# Design review: an antibody Fv against a Marinimicrobia transcriptional repressor

The starting design was a 229-residue antibody Fv that sat against a mostly helical surface of a transcriptional repressor from a Marinimicrobia bacterium. All structures and binding effects described here were predicted by computation, and none was measured.

Target sequence, possibly one domain of the protein: MRYSHQREAIKKIVQNTNCHPTADWIYNQTKKIIPNISLGTIYRNLKRLEEEGEMNTIYDGNIARYDWNTESHDHLKCKECGDLVDVHLVQEEFTSKVKRKFKFDVDNVEMTVIGTCSKHA

Starting design: VH: QVQLVQSGAEVKKPGASVKVSCKAFGYTFTDYFIHWVRQAPGQGLEWVGWIMIDLGEINYAQKFQGRVTMTRDTSISTAYMELSRLRSDDTAVYYCARAPLKNMNIALLDYWGQGTMVTVSS VL: DIQMTQSPSSVSASVGDRVTIACRASQSISNELNWYQQRPGKAPQLLIYAASTLHSGVPSRFSGSGSGTDFTLTINSLQPEDFATYYCQQSYGTPTTFGGGTKLEIK

Folding the sequences together gives this model.
């Protein structure tokens, strides 16, 4: 039961950012700490972290983003940079309306609001 | 208050080794990197390397590869730099400085030690 | 390695003057440029990070600007304590590198 230094470094990098990074971003940052790390190693460790429940994968179109916050929540997406920001927008009224109009039992809601962040407005 | 306190001045002969310590106060030691930066008399700043305190990962400037060893002891919040096979052009003040992991500011040297003079003379 | 070129290497100025120090990177470093002040006989101290953000406790007469390859430190209305050596540092690439320094001397 040997922990991996590489997996711990990847986890700490993701936990210490306030964005929802792509694998390429994680790779570029991890190389600053572990210069010889490969992109393949990044993907394998991200997959392990997801399988162990320590991280979720969010698909933003064709691009996977990684979310260390595994609690259910909503996101704001900037069209300019693709940054995802955690928010809580969905309310009980929304789920009640879905049940009423469509006779649909709601288990979960994941909403992404797409716009322009303050850095690119 | 954040503070880095370094060991005292050293005088060494060529071929010897020196080990400089850097004790951290006033912050969570394991949340940071410790960098070592040296300054020869009358000269600019030269990066020697860093250690990631939490995981022990190291990165040395190519010039020092094979001669420098950076370590830490988290139980006493102390980082160390050992430089071996000393020569006269290693005469410098050696500084430790911290940098945060937060937001990947891993080379942002926000607080520095007072410096340790290492003199190498025959 | 990313090379940092500071100019001028030294400057003489009087109390009350405005001084500008330049730093150029050999490739784009976005805004990952930091400025340090080193008073004689003392360790360097962080002044400015992310090109333009003042570190806590730094007087507002200091300002930084630039992005990409060209960066500037400006000191408005020089004070006696500002006579020191100033270094830029890129934190974008590995290894981190410093400029050669600019010594600010009293005229």

Residues are numbered sequentially along each chain, not by an antibody scheme. Heavy-chain Phe33 in CDR-H1 and Trp50, Met52 and Glu57 in CDR-H2 gathered around target Ile33. Heavy-chain Asp54 formed a salt bridge with target Lys12, while heavy-chain Leu55 lay against target Glu8, Ala9 and Lys12. CDR-H3 reached target Lys12, Ile13 and Asn16 on one helix and Gln29 and Lys32 on another.

## Round 1: isoleucine in place of heavy-chain Leu101, leucine in place of Met104

In CDR-H3, Leu101 had rested on target Lys12 and Asn16, and Met104 on target Ile13, Gln29 and Lys32. Together, the substitutions were predicted to destabilize the complex. The variant could not be placed reliably. Both side chains stayed hydrophobic, which suggests a problem of shape, though neither could be blamed alone.

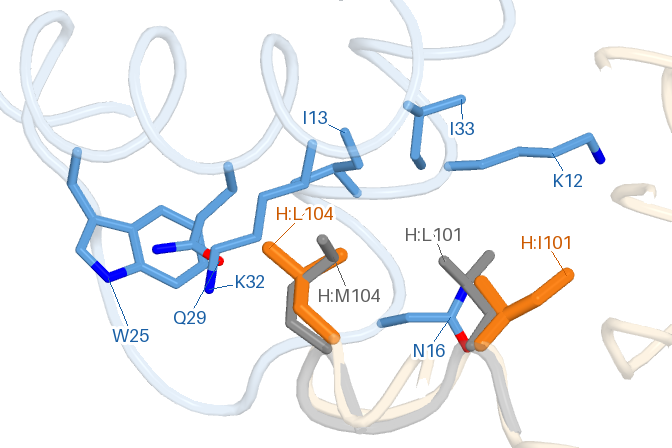
Heavy-chain Ile101 and Leu104 (orange) are laid onto the earlier pose with the old side chains (gray), near target residues (blue) including Lys12, Asn16 and Gln29. Only one of the repeated predictions is pictured each time, with dashes for its possible hydrogen bonds; some don't hold up in repeat predictions, and the text doesn't count them.

## Round 2: tyrosine in place of heavy-chain Glu57, leucine in place of Asn59

In CDR-H2, Glu57 had touched target Ile33, while Asn59 only grazed target Lys32. The modelled interaction was about as strong as before, and the starting design remained the current lead. Tyr57 hydrogen-bonded to the backbone of target His5 and Gln6 and lay against His5, Ile33 and Ile34, whereas Leu59 found no lasting contact. A gain at one position may have offset a loss at the other.

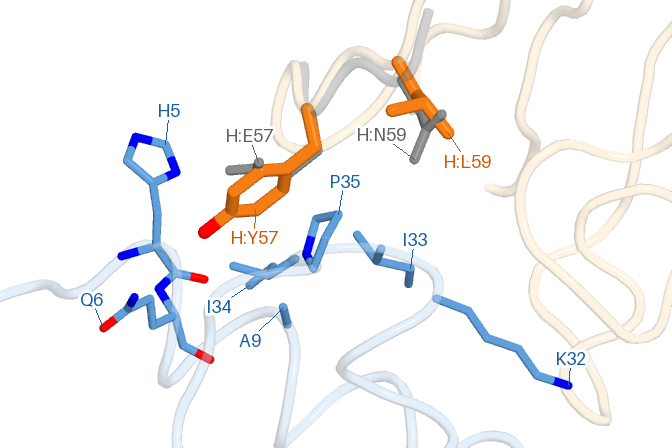
Tyrosine and leucine in place of heavy-chain Glu57 and Asn59 appear near target His5, Gln6, Lys32 and Ile33.

## Round 3: phenylalanine in place of heavy-chain Glu57

Glu57, the charged neighbor of target Ile33, was now replaced alone. This was predicted to stabilize the complex, and the variant became the current lead. Phe57 spread across target His5, Ala9, Ile33 and Ile34. An aromatic ring probably suited this largely nonpolar patch better than a carboxylate, which is costly to remove from water.

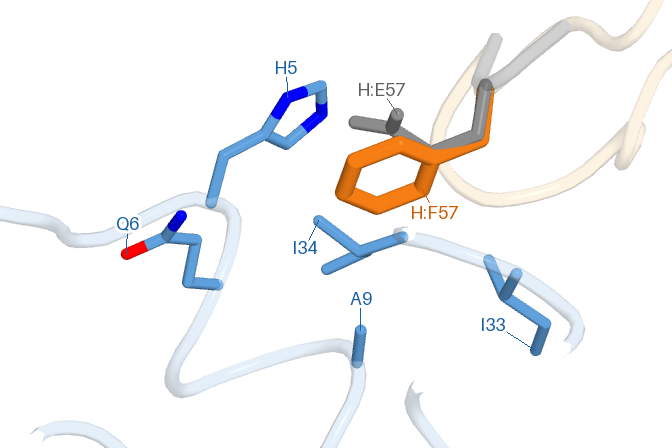
Phenylalanine in place of heavy-chain Glu57 is shown with target His5, Ala9, Ile33 and Ile34.

## Round 4: histidine in place of heavy-chain Lys102

Lys102 in CDR-H3 had only brushed target Asn16 and Asn18. With histidine, the modelled interaction got weaker. His102 kept a marginal contact with target Asn16 alone, and such slight contacts did not explain the result.

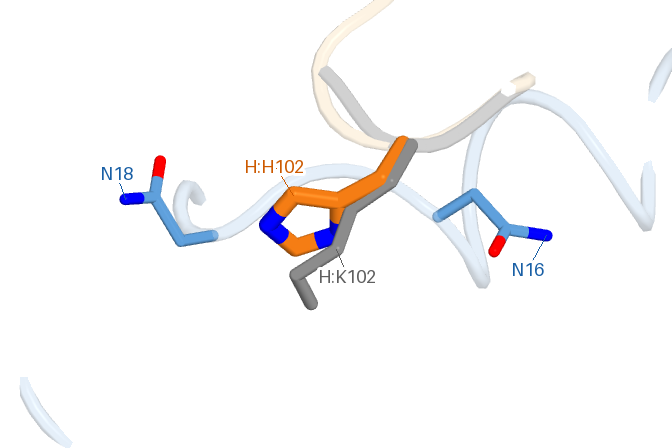
Histidine in place of heavy-chain Lys102 is shown with target Asn16 and Asn18.

## Round 5: tyrosine in place of heavy-chain Leu101, serine in place of Met104

Leu101 had met target Lys12 and Asn16, and Met104 had spanned target Ile13, Gln29 and Lys32. The pair was predicted to destabilize the complex. Tyr101 kept both partners, while Ser104 touched target Gln29 and made a backbone hydrogen bond to Lys32 but no longer reached Ile13. Lost hydrophobic contact or the bulk of tyrosine could have been responsible.

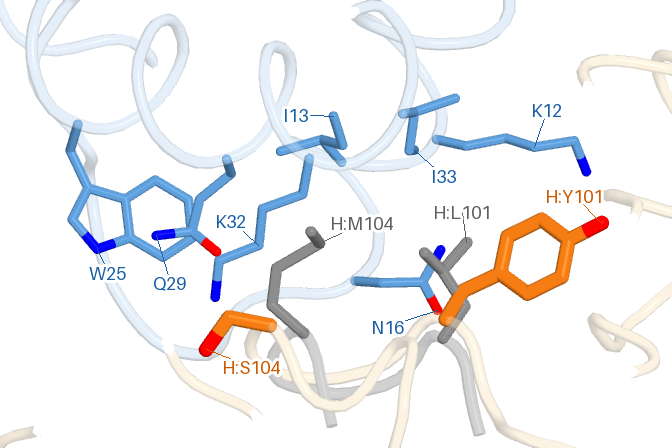
Tyrosine and serine in place of heavy-chain Leu101 and Met104 appear near target Lys12, Ile13, Asn16, Gln29 and Lys32.

## Round 6: isoleucine in place of heavy-chain Phe33

Phe33 in CDR-H1 had pressed against target Ile33. The modelled interaction got much weaker, and no dependable pose emerged. A shorter, branched side chain probably could not supply the ring's reach and flat face.

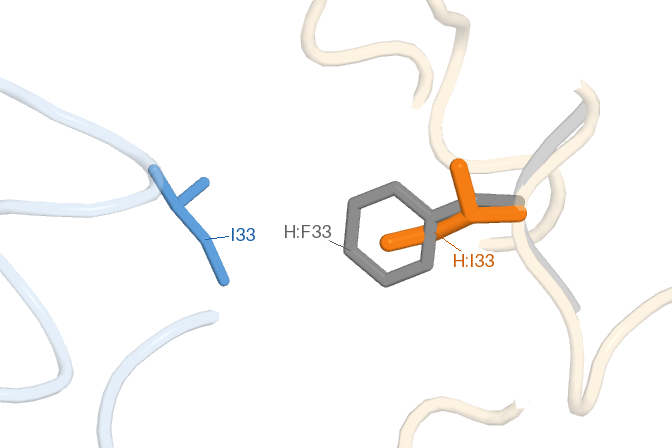
Isoleucine in place of heavy-chain Phe33 is shown with target Ile33.

## Round 7: threonine in place of heavy-chain Asp54

Asp54 in CDR-H2 had lain against target Lys12 and paired with its charge. Threonine was predicted to destabilize the complex. It scarcely reached the lysine, and loss of the salt bridge was the likely cost.

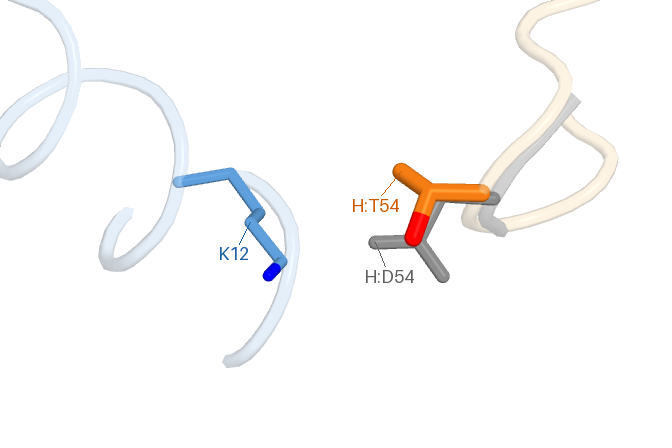
Threonine in place of heavy-chain Asp54 is shown with target Lys12.

## Round 8: aspartate in place of heavy-chain Leu101

This substitution put a negative charge where Leu101 had contacted target Lys12 and Asn16. A large destabilization was predicted, with no reliable placement of the antibody. Despite the nearby positive charge, the site seemed to need nonpolar contact, perhaps with the lysine's hydrocarbon stem.

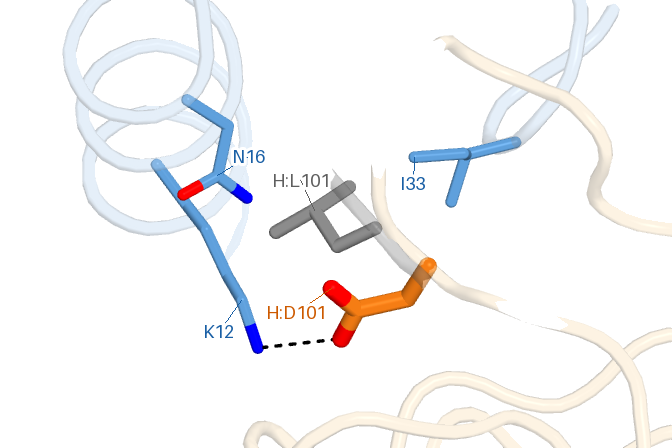
Aspartate in place of heavy-chain Leu101 is shown with target Lys12, Asn16 and Ile33.

## Round 9: serine in place of heavy-chain Leu55

In the current lead, Leu55 of CDR-H2 lay along target His5, Glu8, Ala9 and Lys12 and made a backbone hydrogen bond to His5. Serine made the modelled interaction weaker. The antibody took a different pose, in which Ser55 had no consistent target contact. Leucine's bulk had probably helped seat the loop on the helix.

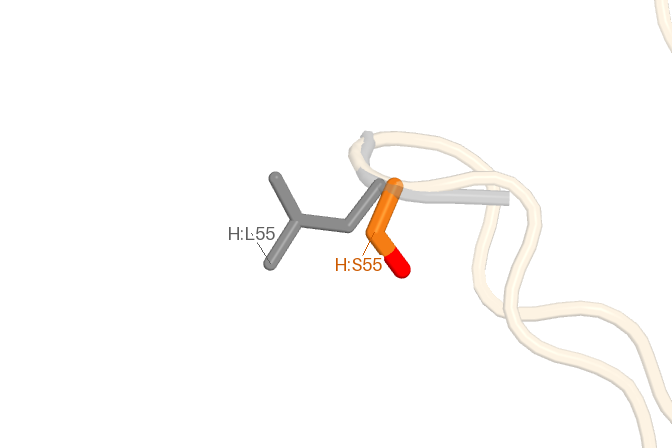
Serine in place of heavy-chain Leu55 is shown with the old binder laid onto the new pose and no target residue close enough to draw.

## Round 10: glutamine in place of heavy-chain Phe57

Phe57 had covered target His5, Ala9, Ile33 and Ile34. Glutamine was predicted to destabilize the complex greatly. The pose was too uncertain to assign contacts, but a flexible polar amide was presumably a poor substitute for the ring.

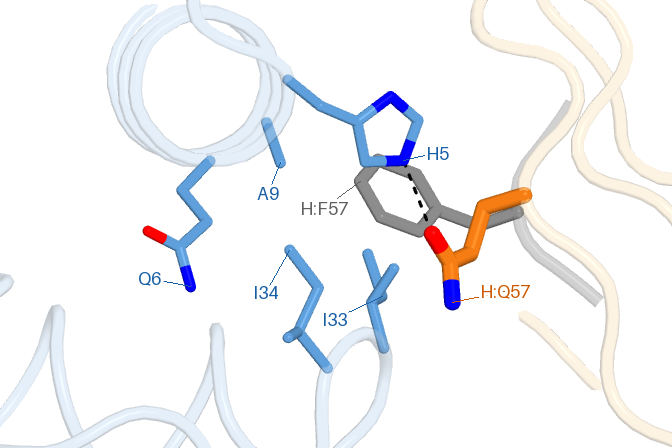
Glutamine in place of heavy-chain Phe57 is shown with target His5, Ala9, Ile33 and Ile34.

## Round 11: asparagine in place of heavy-chain Trp50, serine in place of Asn103

Trp50 in CDR-H2 had touched target Ile33, and Asn103 in CDR-H3 had shared a backbone-to-backbone hydrogen bond with target Asn16. The modelled interaction got stronger, and both substitutions joined Phe57 in the current lead.

Asn50 made no persistent target contact, and Ser103 kept the backbone bond. The gains came elsewhere: heavy-chain Asn59 hydrogen-bonded to the backbone of target Ile33 and met Pro35, while light-chain Glu32 formed a salt bridge with target Lys32. Removing the bulky tryptophan may have let neighboring residues settle closer, but neither substitution was tested alone.

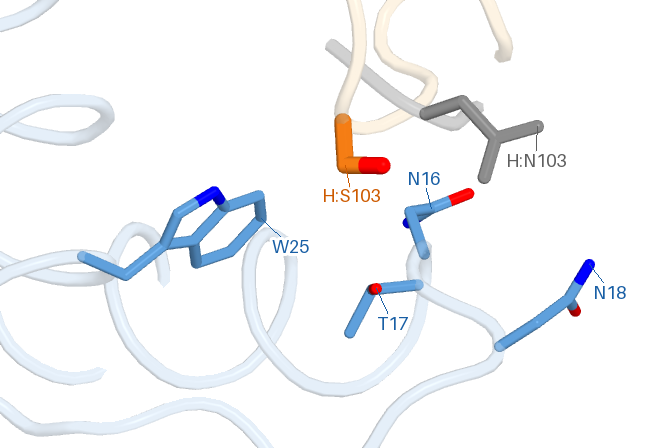
Serine in place of heavy-chain Asn103 is shown with target Asn16, Thr17, Asn18 and Trp25.

## Round 12: valine in place of heavy-chain Leu101

Leu101 still rested on target Lys12 and Asn16. With valine, the modelled interaction became far weaker, and the pose was uncertain. Valine is shorter and branches nearer the backbone, so hydrophobicity without leucine's reach or shape appeared insufficient.

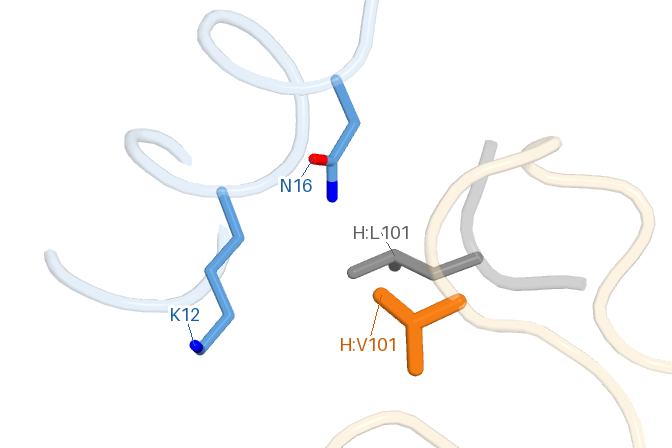
Valine in place of heavy-chain Leu101 is shown with target Lys12 and Asn16.

## Round 13: aspartate in place of heavy-chain Leu101

Aspartate again replaced the leucine beside target Lys12 and Asn16, now with heavy-chain Asn50 and Ser103 present. It was predicted to destabilize the complex severely and gave no trustworthy pose. The contacts gained elsewhere apparently could not compensate for a short, charged residue here.

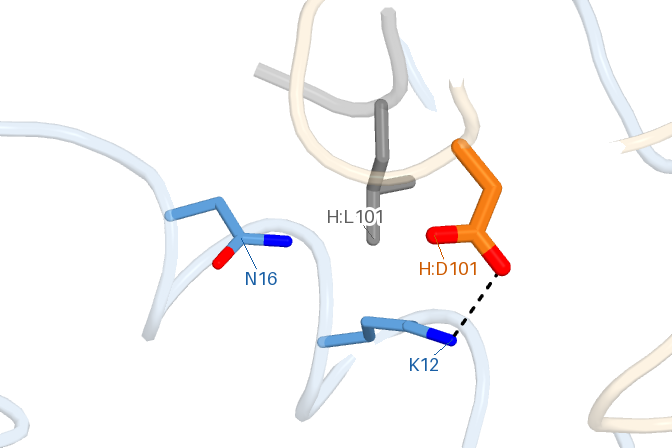
Aspartate in place of heavy-chain Leu101 is shown with target Lys12 and Asn16.

## Round 14: tryptophan in place of heavy-chain Met52

Met52 in CDR-H2 had contacted only target Ile33. Tryptophan was predicted to stabilize the complex and was carried into the current lead. It kept that contact and added target Ala9 and Lys12, while light-chain Thr94 came against target Lys32. The broad indole probably filled space between the two helices that methionine had left open.

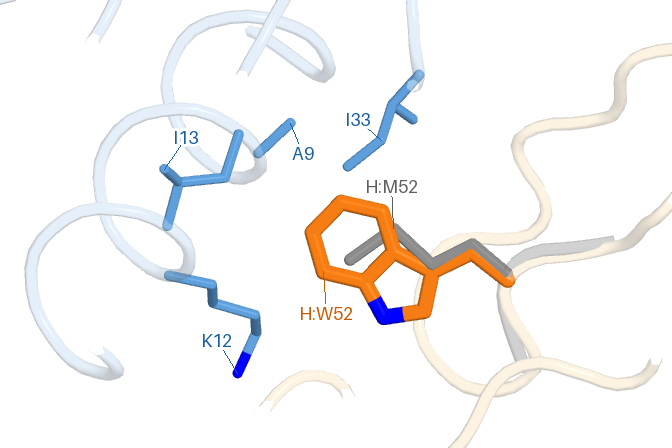
Tryptophan in place of heavy-chain Met52 is shown with target Ala9, Lys12, Ile13 and Ile33.

## Round 15: tyrosine in place of heavy-chain Phe57

This substitution added a hydroxyl to the ring lying on target His5, Ala9, Ile33 and Ile34. Predicted stability was essentially unchanged, so Phe57 stayed. Tyr57 kept those contacts and hydrogen-bonded to the backbone of target His5 and Gln6, and heavy-chain Leu55 gained contact with target His5.

The new bonds may only have repaid the cost of taking the hydroxyl out of water. The result also hinted that heavy-chain Leu59 had masked a benefit of tyrosine in round 2, although the surrounding sequence differed.

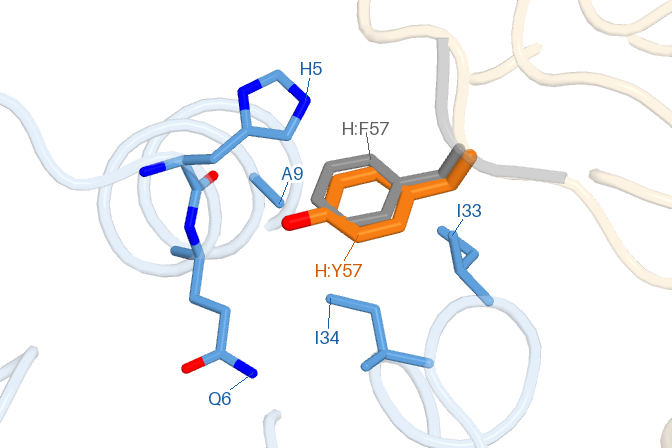
Tyrosine in place of heavy-chain Phe57 is shown with target His5, Gln6, Ala9, Ile33 and Ile34.

## Round 16: asparagine in place of heavy-chain Phe57

A small amide replaced the ring that spanned target His5, Ala9, Ile33 and Ile34. The modelled interaction weakened sharply. Asn57 hydrogen-bonded to target His5 and touched His5 and Ile33, but lost Ala9 and Ile34. The polar bond seemed a poor exchange for broad nonpolar coverage.

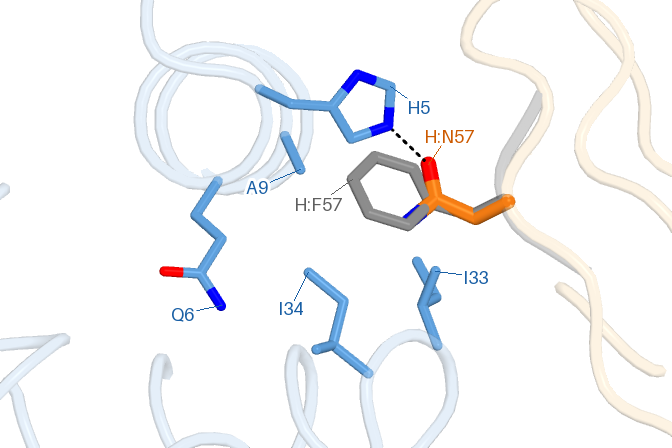
Asparagine in place of heavy-chain Phe57 is shown with target His5, Ala9, Ile33 and Ile34.

## Round 17: glutamate in place of heavy-chain Asp54

Asp54 had held the salt bridge to target Lys12. Lengthening the side chain left the modelled interaction about the same, and Asp54 was retained. Glu54 preserved the bridge, although heavy-chain Leu55 lost contact with that lysine. Taken with the threonine result, this suggested that charge mattered more than exact length.

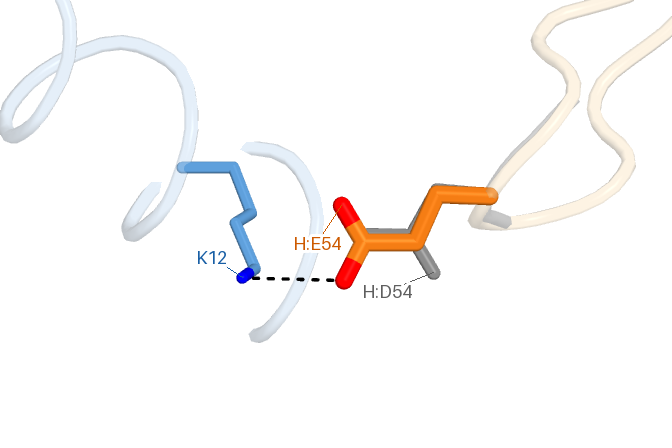
Glutamate in place of heavy-chain Asp54 is shown with target Lys12.

## The resulting design

The best design overall came from round 14. Its heavy chain carried asparagine in place of Trp50, tryptophan in place of Met52, phenylalanine in place of Glu57 and serine in place of Asn103. Its modelled interaction was far stronger than that of the starting design, and its interface was predicted with confidence.

Final design: VH: QVQLVQSGAEVKKPGASVKVSCKAFGYTFTDYFIHWVRQAPGQGLEWVGNIWIDLGFINYAQKFQGRVTMTRDTSISTAYMELSRLRSDDTAVYYCARAPLKSMNIALLDYWGQGTMVTVSS VL: DIQMTQSPSSVSASVGDRVTIACRASQSISNELNWYQQRPGKAPQLLIYAASTLHSGVPSRFSGSGSGTDFTLTINSLQPEDFATYYCQQSYGTPTTFGGGTKLEIK

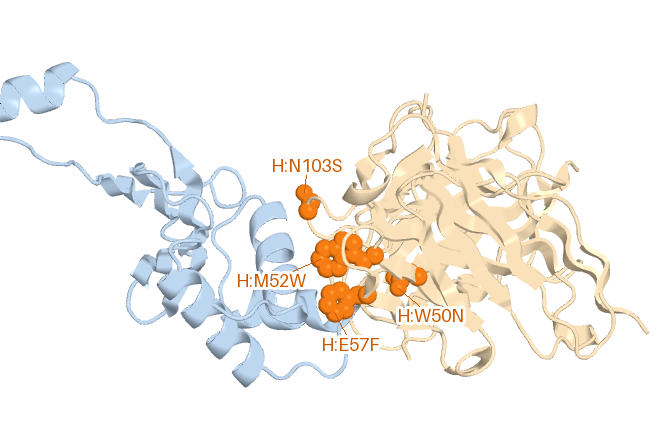
The whole final complex is shown with the target in pale blue, the binder in pale orange and the side chains that differ from the start as orange spheres.

## What this target wants from a binder

The predictions favored aromatic side chains around target Ile33: heavy-chain Phe33, Trp52, and phenylalanine or tyrosine at 57, with the last two positions also reaching target Ala9. Around target Lys12, they favored an acidic residue at heavy-chain 54 and leucines at 55 and 101.

Heavy-chain Asn50 and Ser103 were favored as a pair, with Ser103 keeping the backbone bond to target Asn16. Other contacts in the final model were not tested singly. Heavy-chain Met104 lay on target Ile13, Trp25 and Gln29, and heavy-chain Asn59 bonded to the backbone of target Ile33. Heavy-chain Ile106 joined light-chain Glu32 and Thr94 around target Lys32.

In the heavy chain, the predictions weighed most strongly against isoleucine at 33, glutamine or asparagine at 57, and valine or aspartate at 101. They also disfavored threonine at 54, serine at 55, histidine at 102 and both paired substitutions at 101 and 104. Overall, they favored well-fitted nonpolar contact and a preserved salt bridge over extra hydrogen bonds alone.